# Designing a minibinder for a Pandoraea OB-fold protein

The target is a bacterial OB-fold domain-containing protein from Pandoraea. Its site combines strands, neighboring loops and part of a helix.

Target sequence: MLSAPTHAQINVPQAGTTAGGTVAVPTVMPRAVTVEQALKAPKDMEAVIEGHIVNRIKHEHYTSQDPSGTIEIELDDKYLPKGQQITPETLVRITGEVDTHRMKPNDIDVKRIDIVK

Starting binder, a helical design of 93 residues: SEEHDRKVDEFEAALARRLEGHPELMKNSPLTIGLDTAAANILEENPDMAVSELFNDETLDEIFALAEEMYADRPEVLKALARAERILKAQNQ

All structures and effects on binding described here come from computing and scoring model complexes, not from measurement. Each variant is built from, and compared with, the best design so far, called the current lead.

## The strand surface and flanking lysines

Problem: Binder Ile33, in helix 3, rests against the target's strands. What does I33L do?

Solution: Predicted affinity increases greatly, making this the current lead. Leucine keeps target Thr70, Ile71 and Glu72 as partners but leaves Thr63. Binder Asp36 also ceases to sit near target Glu72, so better shape and less repulsion may both contribute.

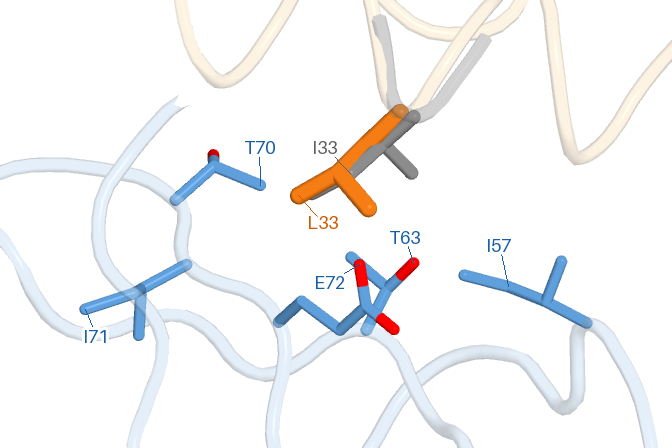
I33L beside target Thr63, Thr70, Ile71 and Glu72, with the old side chain gray, the new orange and target residues blue. Only one of the repeated predictions is pictured each time, with dashes for its possible hydrogen bonds; the text counts only contacts that most of the models share.

Problem: How does E12Y, in binder helix 1, fare?

Solution: It underperforms badly in silico. Tyrosine reaches target Lys104 and hydrogen-bonds to the Met103 backbone, but forfeits glutamate's salt bridge to target Lys58. The charge pair probably matters more.

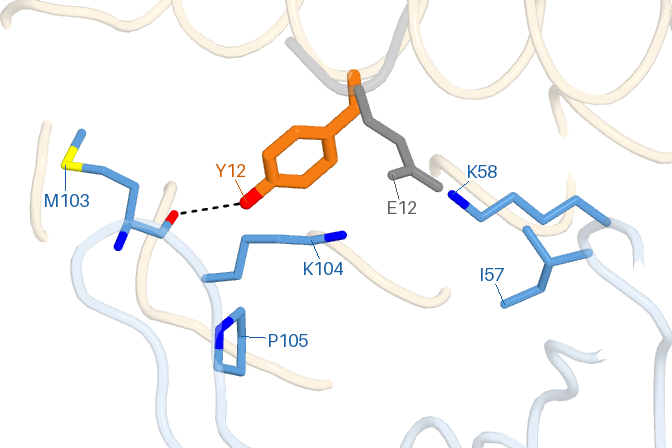
E12Y with target Lys58, Met103 and Lys104.

Problem: K27R keeps a positive charge in binder helix 2. What follows?

Solution: Predicted affinity decreases. Lysine lies against target Lys104 and hydrogen-bonds to the backbone there and at His101, whereas arginine only grazes target Pro105. Charge alone apparently does not secure these contacts.

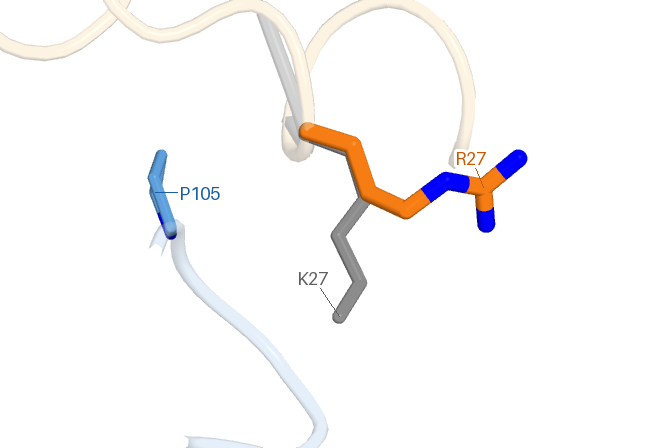
K27R near target Pro105, with the old binder overlaid on the new pose.

Problem: What happens with A40P in binder helix 3?

Solution: It is expected to hurt. Alanine's faint contact with target Ile57 disappears, and proline, lacking a backbone amide hydrogen, may disturb the helix.

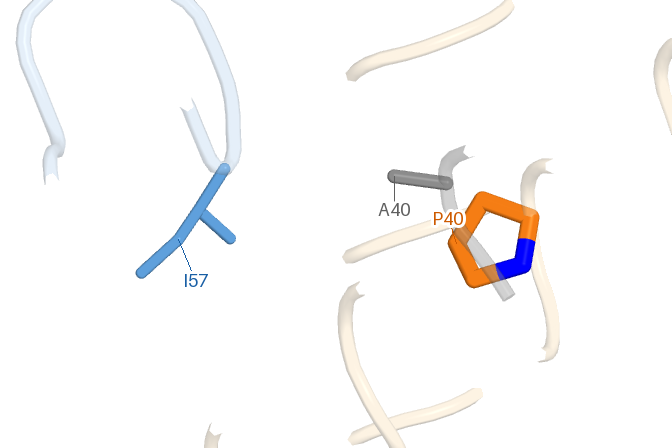
A40P near target Ile57.

Problem: What about P30A, earlier in that helix?

Solution: It is predicted to be beneficial and is carried forward. Proline brushes target Thr70, while alanine has no lasting partner. The contacts do not explain the gain, though alanine generally suits helices.

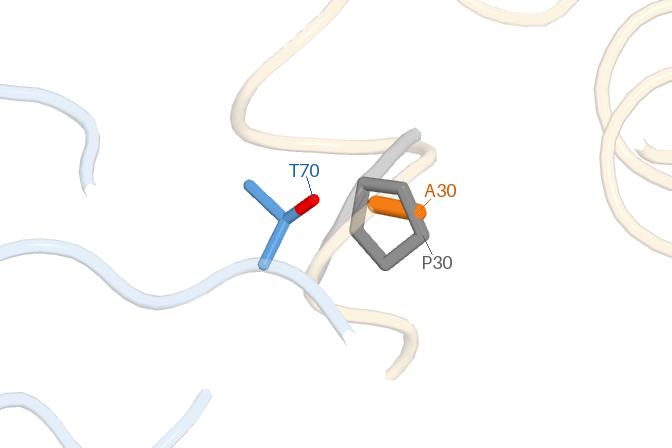
P30A near target Thr70.

## Along binder helices 3 and 1

Problem: S29Y enlarges a side chain in binder helix 3. What is the effect?

Solution: Predicted affinity decreases sharply. Tyrosine still touches target Leu39 and Pro105 but loses serine's hydrogen bond to the target Thr70 backbone. Binder Glu12 and Lys27 also lose contacts, suggesting that the ring shifts the binder.

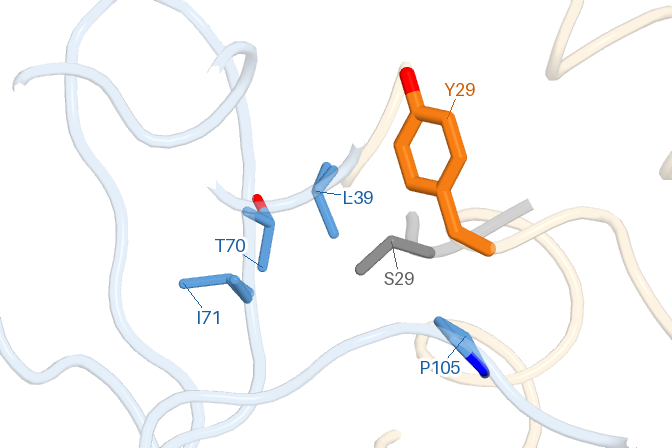
S29Y among target Leu39, Thr70 and Pro105.

Problem: How does N41Q, farther along helix 3, compare?

Solution: It is predicted to be neutral and is not kept. Neither amide engages the target consistently, which probably makes the extra length unimportant.

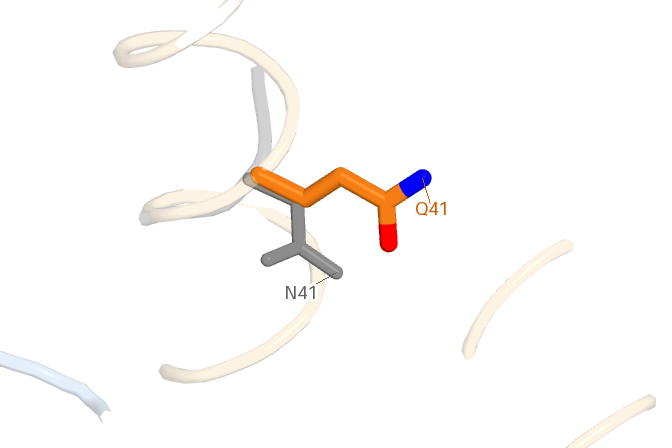
N41Q, with no target residue close enough to draw.

Problem: What does E12V do in binder helix 1?

Solution: The variant is far inferior by the score. Valine cannot form glutamate's salt bridge to target Lys58, and the binder cannot be placed reliably. Together with E12Y, this suggests a need for negative charge.

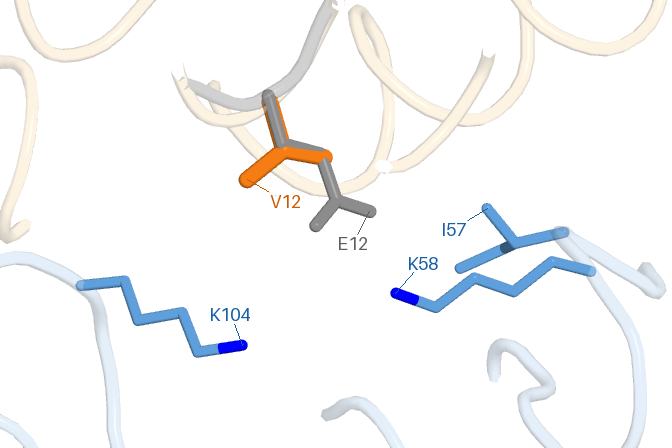
E12V overlaid on the earlier pose, near target Lys58 and Lys104.

Problem: With binder Ala30 in place, how does L33I fare?

Solution: It underperforms heavily in silico. Isoleucine regains target Thr63, and binder Thr32 meets target Pro105 again, so added contacts need not help. Isoleucine's branch next to the backbone may fit less comfortably than leucine's more distant one.

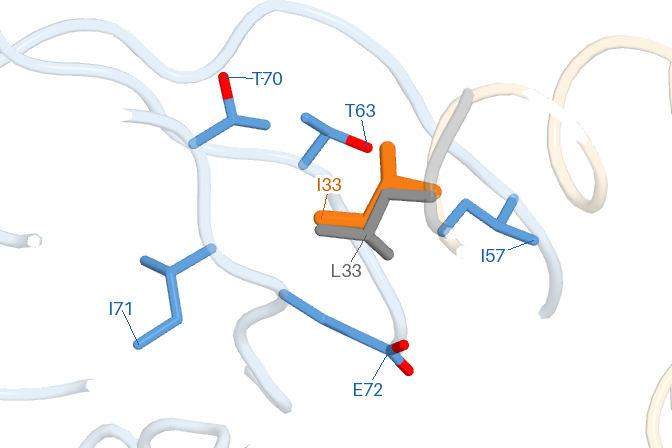
L33I beside target Thr63, Thr70, Ile71 and Glu72.

Problem: H4F and D9W put aromatic hydrophobes on binder helix 1. What results?

Solution: The pair is predicted to be strongly deleterious. Both rings touch target Lys58, and tryptophan also reaches His61. However, histidine's hydrogen bond to the target Ile57 backbone and aspartate's salt bridge to Lys58 vanish. This variant cannot apportion the blame.

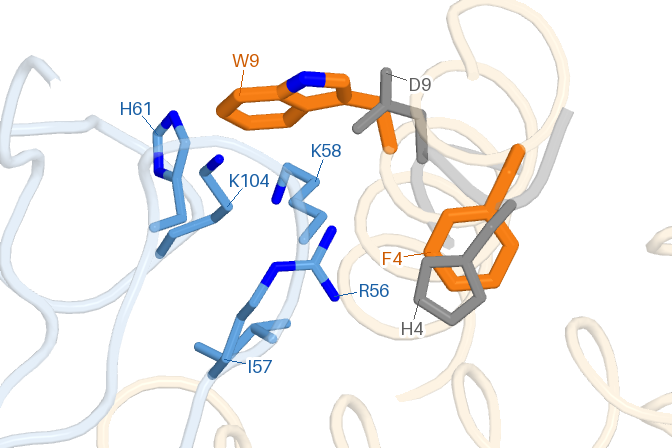
H4F and D9W with target Ile57, Lys58 and His61.

Problem: How do S29D and L33I act together in binder helix 3?

Solution: Predicted affinity decreases steeply. Aspartate lacks serine's bond to the target Thr70 backbone, binder residue 33 trades target Glu72 for Pro105, and binder Glu12 loses its salt bridge. Since L33I is costly alone, the share of S29D is uncertain.

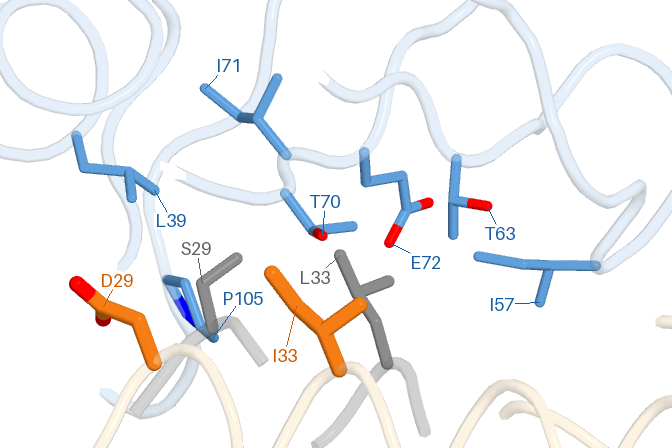
S29D and L33I with target Leu39, Thr70, Glu72 and Pro105.

## Around target Pro105, Asn55 and Lys58

Problem: What comes of T32V in binder helix 3 with M70Q in helix 5?

Solution: The variant outperforms in silico and becomes the current lead. Valine settles against target Pro105, which threonine only skims, plausibly a better nonpolar match. Glutamine lightly touches target Asn55, whereas methionine has no steady partner. Binder Thr37 gains a hydrogen bond to that asparagine, and binder Glu12 switches its salt bridge from target Lys58 to Lys104. Neither edit can be credited separately.

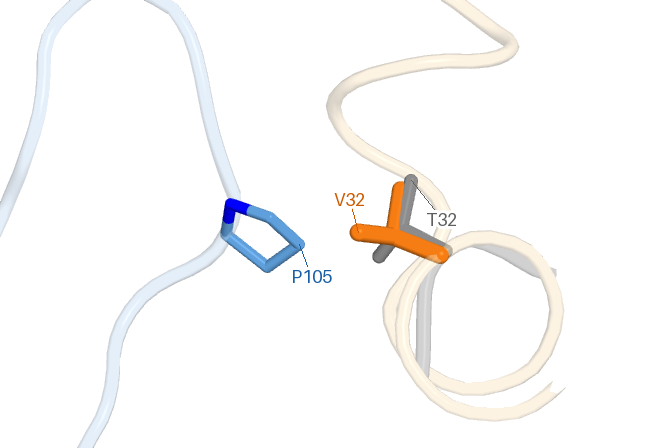
T32V beside target Pro105.

Problem: What is the effect of H4F with D5A in binder helix 1?

Solution: Together they are expected to hurt. Phenylalanine exchanges the target Ile57 backbone bond for contact with Lys58. Alanine scarcely reaches Lys58, whereas aspartate lies against target Lys58 and His59 and hydrogen-bonds to the latter's backbone.

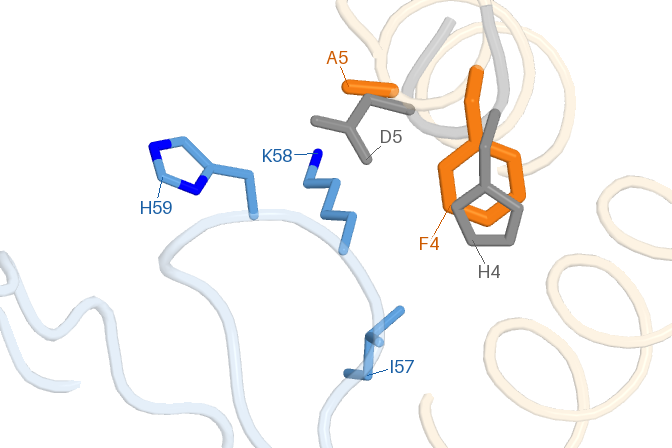
H4F and D5A with target Ile57, Lys58 and His59.

Problem: Y71F removes a hydroxyl from binder helix 5. What changes?

Solution: Predicted affinity holds about level, and tyrosine stays. Either ring only brushes target Thr70, so the hydroxyl seems dispensable, although binder Thr37 loses its bond to target Asn55.

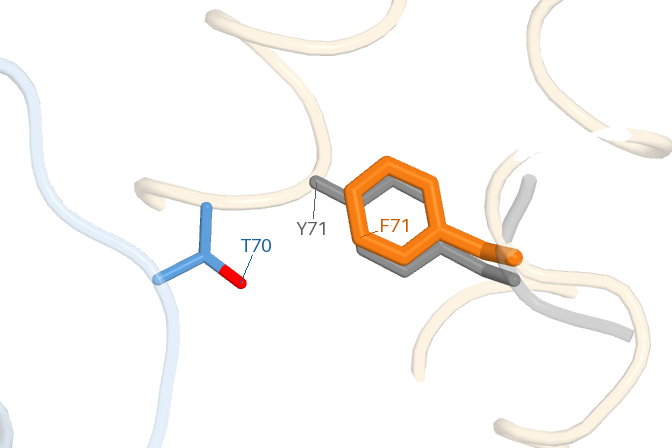
Y71F near target Thr70.

Problem: How does H4F fare alone?

Solution: It is superior by the score and joins the current lead. The target Ile57 backbone bond is lost, but binder Phe4 and Val8 both meet target Lys58, probably covering its hydrocarbon stem. Binder Gln70 also hydrogen-bonds to target Asn55. This implicates D5A in the earlier paired loss and, less directly, D9W in the other.

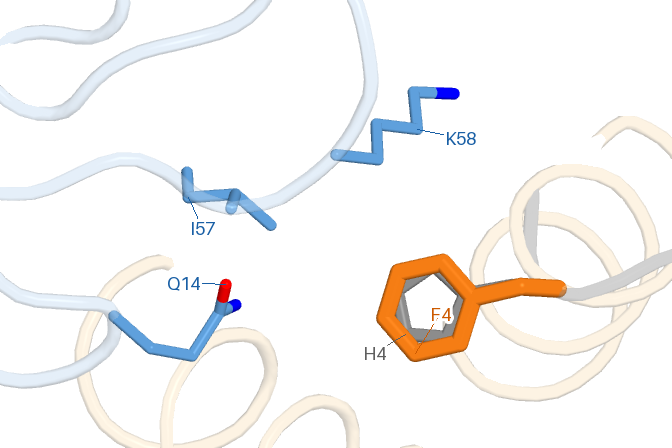
H4F near target Ile57 and Lys58, with the old binder overlaid on the new pose.

Problem: What does Q70R do in binder helix 5?

Solution: It is predicted to be neutral, so glutamine remains. Both side chains hydrogen-bond to target Asn55, and the added charge appears to offer nothing further.

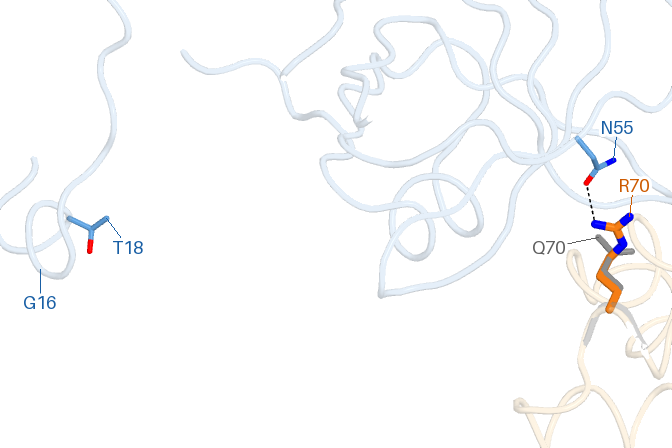
Q70R with target Gly16, Thr18 and Asn55.

## The central helix and the target loop

Problem: How do L33W and T37L, both in binder helix 3, compare with the current lead?

Solution: They underperform severely in silico, and no dependable binding arrangement emerges. Tryptophan may be too large for leucine's place against target Thr70, Ile71 and Glu72, while T37L removes the hydroxyl that bonds to target Asn55. Either could be responsible.

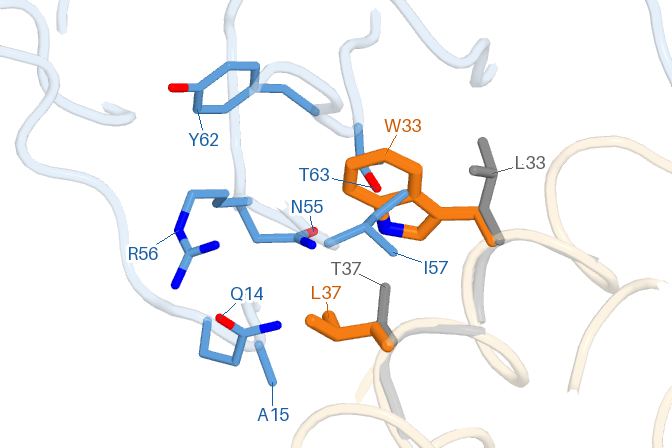
L33W and T37L overlaid on the earlier pose, near target Asn55, Ile57 and Thr63.

Problem: What follows from A40L in the same helix?

Solution: Predicted affinity decreases. Leucine presses against target Ile57, which alanine hardly reaches, but binder Phe4 and Val8 leave target Lys58, and binder Glu12 loses its bridge to target Lys104. Local bulk may pull helix 1 out of position.

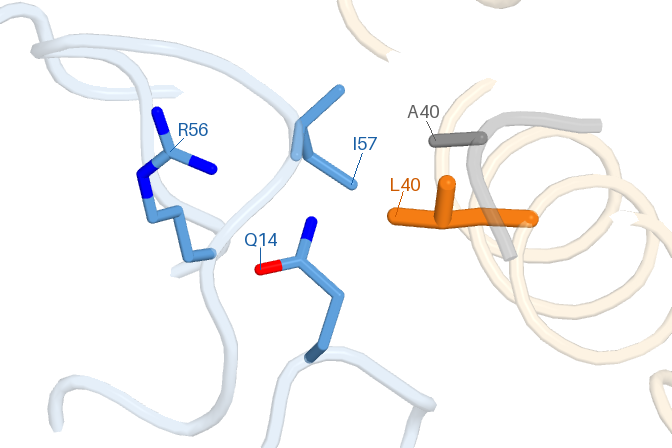
A40L with target Gln14, Arg56 and Ile57.

Problem: What does K27R do in helix 2 of the current lead?

Solution: This time it is predicted to be neutral, and lysine is retained. Arginine again only grazes target Pro105, giving up backbone bonds to target His101, Arg102 and Lys104. Those bonds therefore seem not always decisive, and the contacts do not explain the differing outcomes.

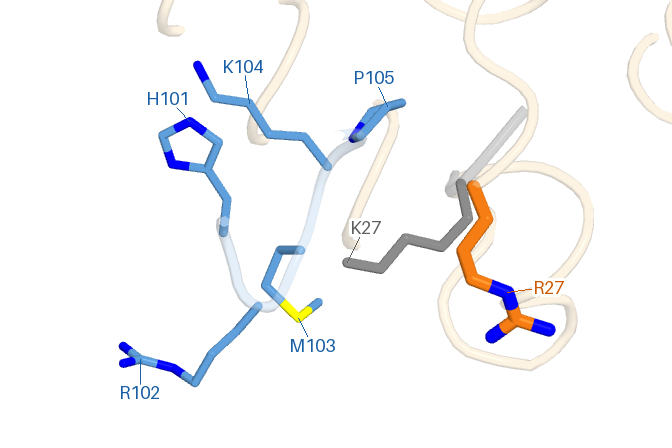
K27R beside the target loop from His101 to Pro105.

## The whole interface

The best design carries H4F, P30A, T32V, I33L and M70Q. It far outperforms the start in silico, with a confidently predicted interface.

Final sequence: SEEFDRKVDEFEAALARRLEGHPELMKNSALVLGLDTAAANILEENPDMAVSELFNDETLDEIFALAEEQYADRPEVLKALARAERILKAQNQ

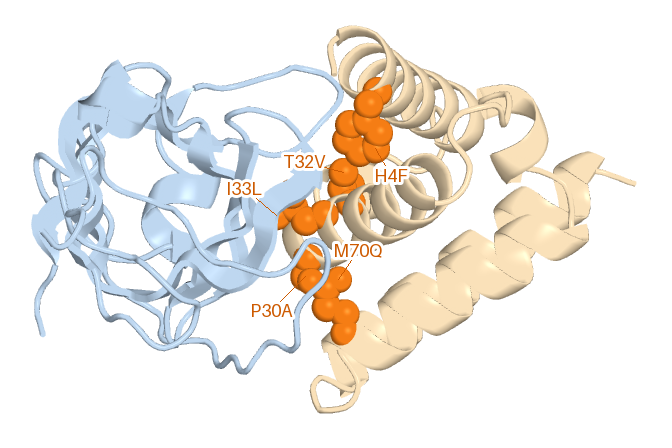
The final complex, with the target pale blue, the binder pale orange and side chains that differ from the start as orange spheres.

On binder helix 3, the predictions favor leucine at position 33 against target Thr70, Ile71 and Glu72, and a small serine at 29 bonding to the target backbone. Alanine suits binder positions 30 and 40. Binder Val32 and Gln70 are favored as a pair, with valine on target Pro105 and glutamine joining binder Thr37 at target Asn55.

On helix 1, they favor surrounding target Lys58 with nonpolar Phe4 and Val8 and acidic Asp5 and Asp9, while binder Glu12 pairs with a target lysine. Binder Lys27 bonds to the target loop's backbone, and arginine offers no predicted advantage there.

The models tolerate N41Q, Q70R and Y71F. They disfavor isoleucine at binder position 33, tyrosine at 29, uncharged tyrosine or valine at 12, and proline or leucine at 40.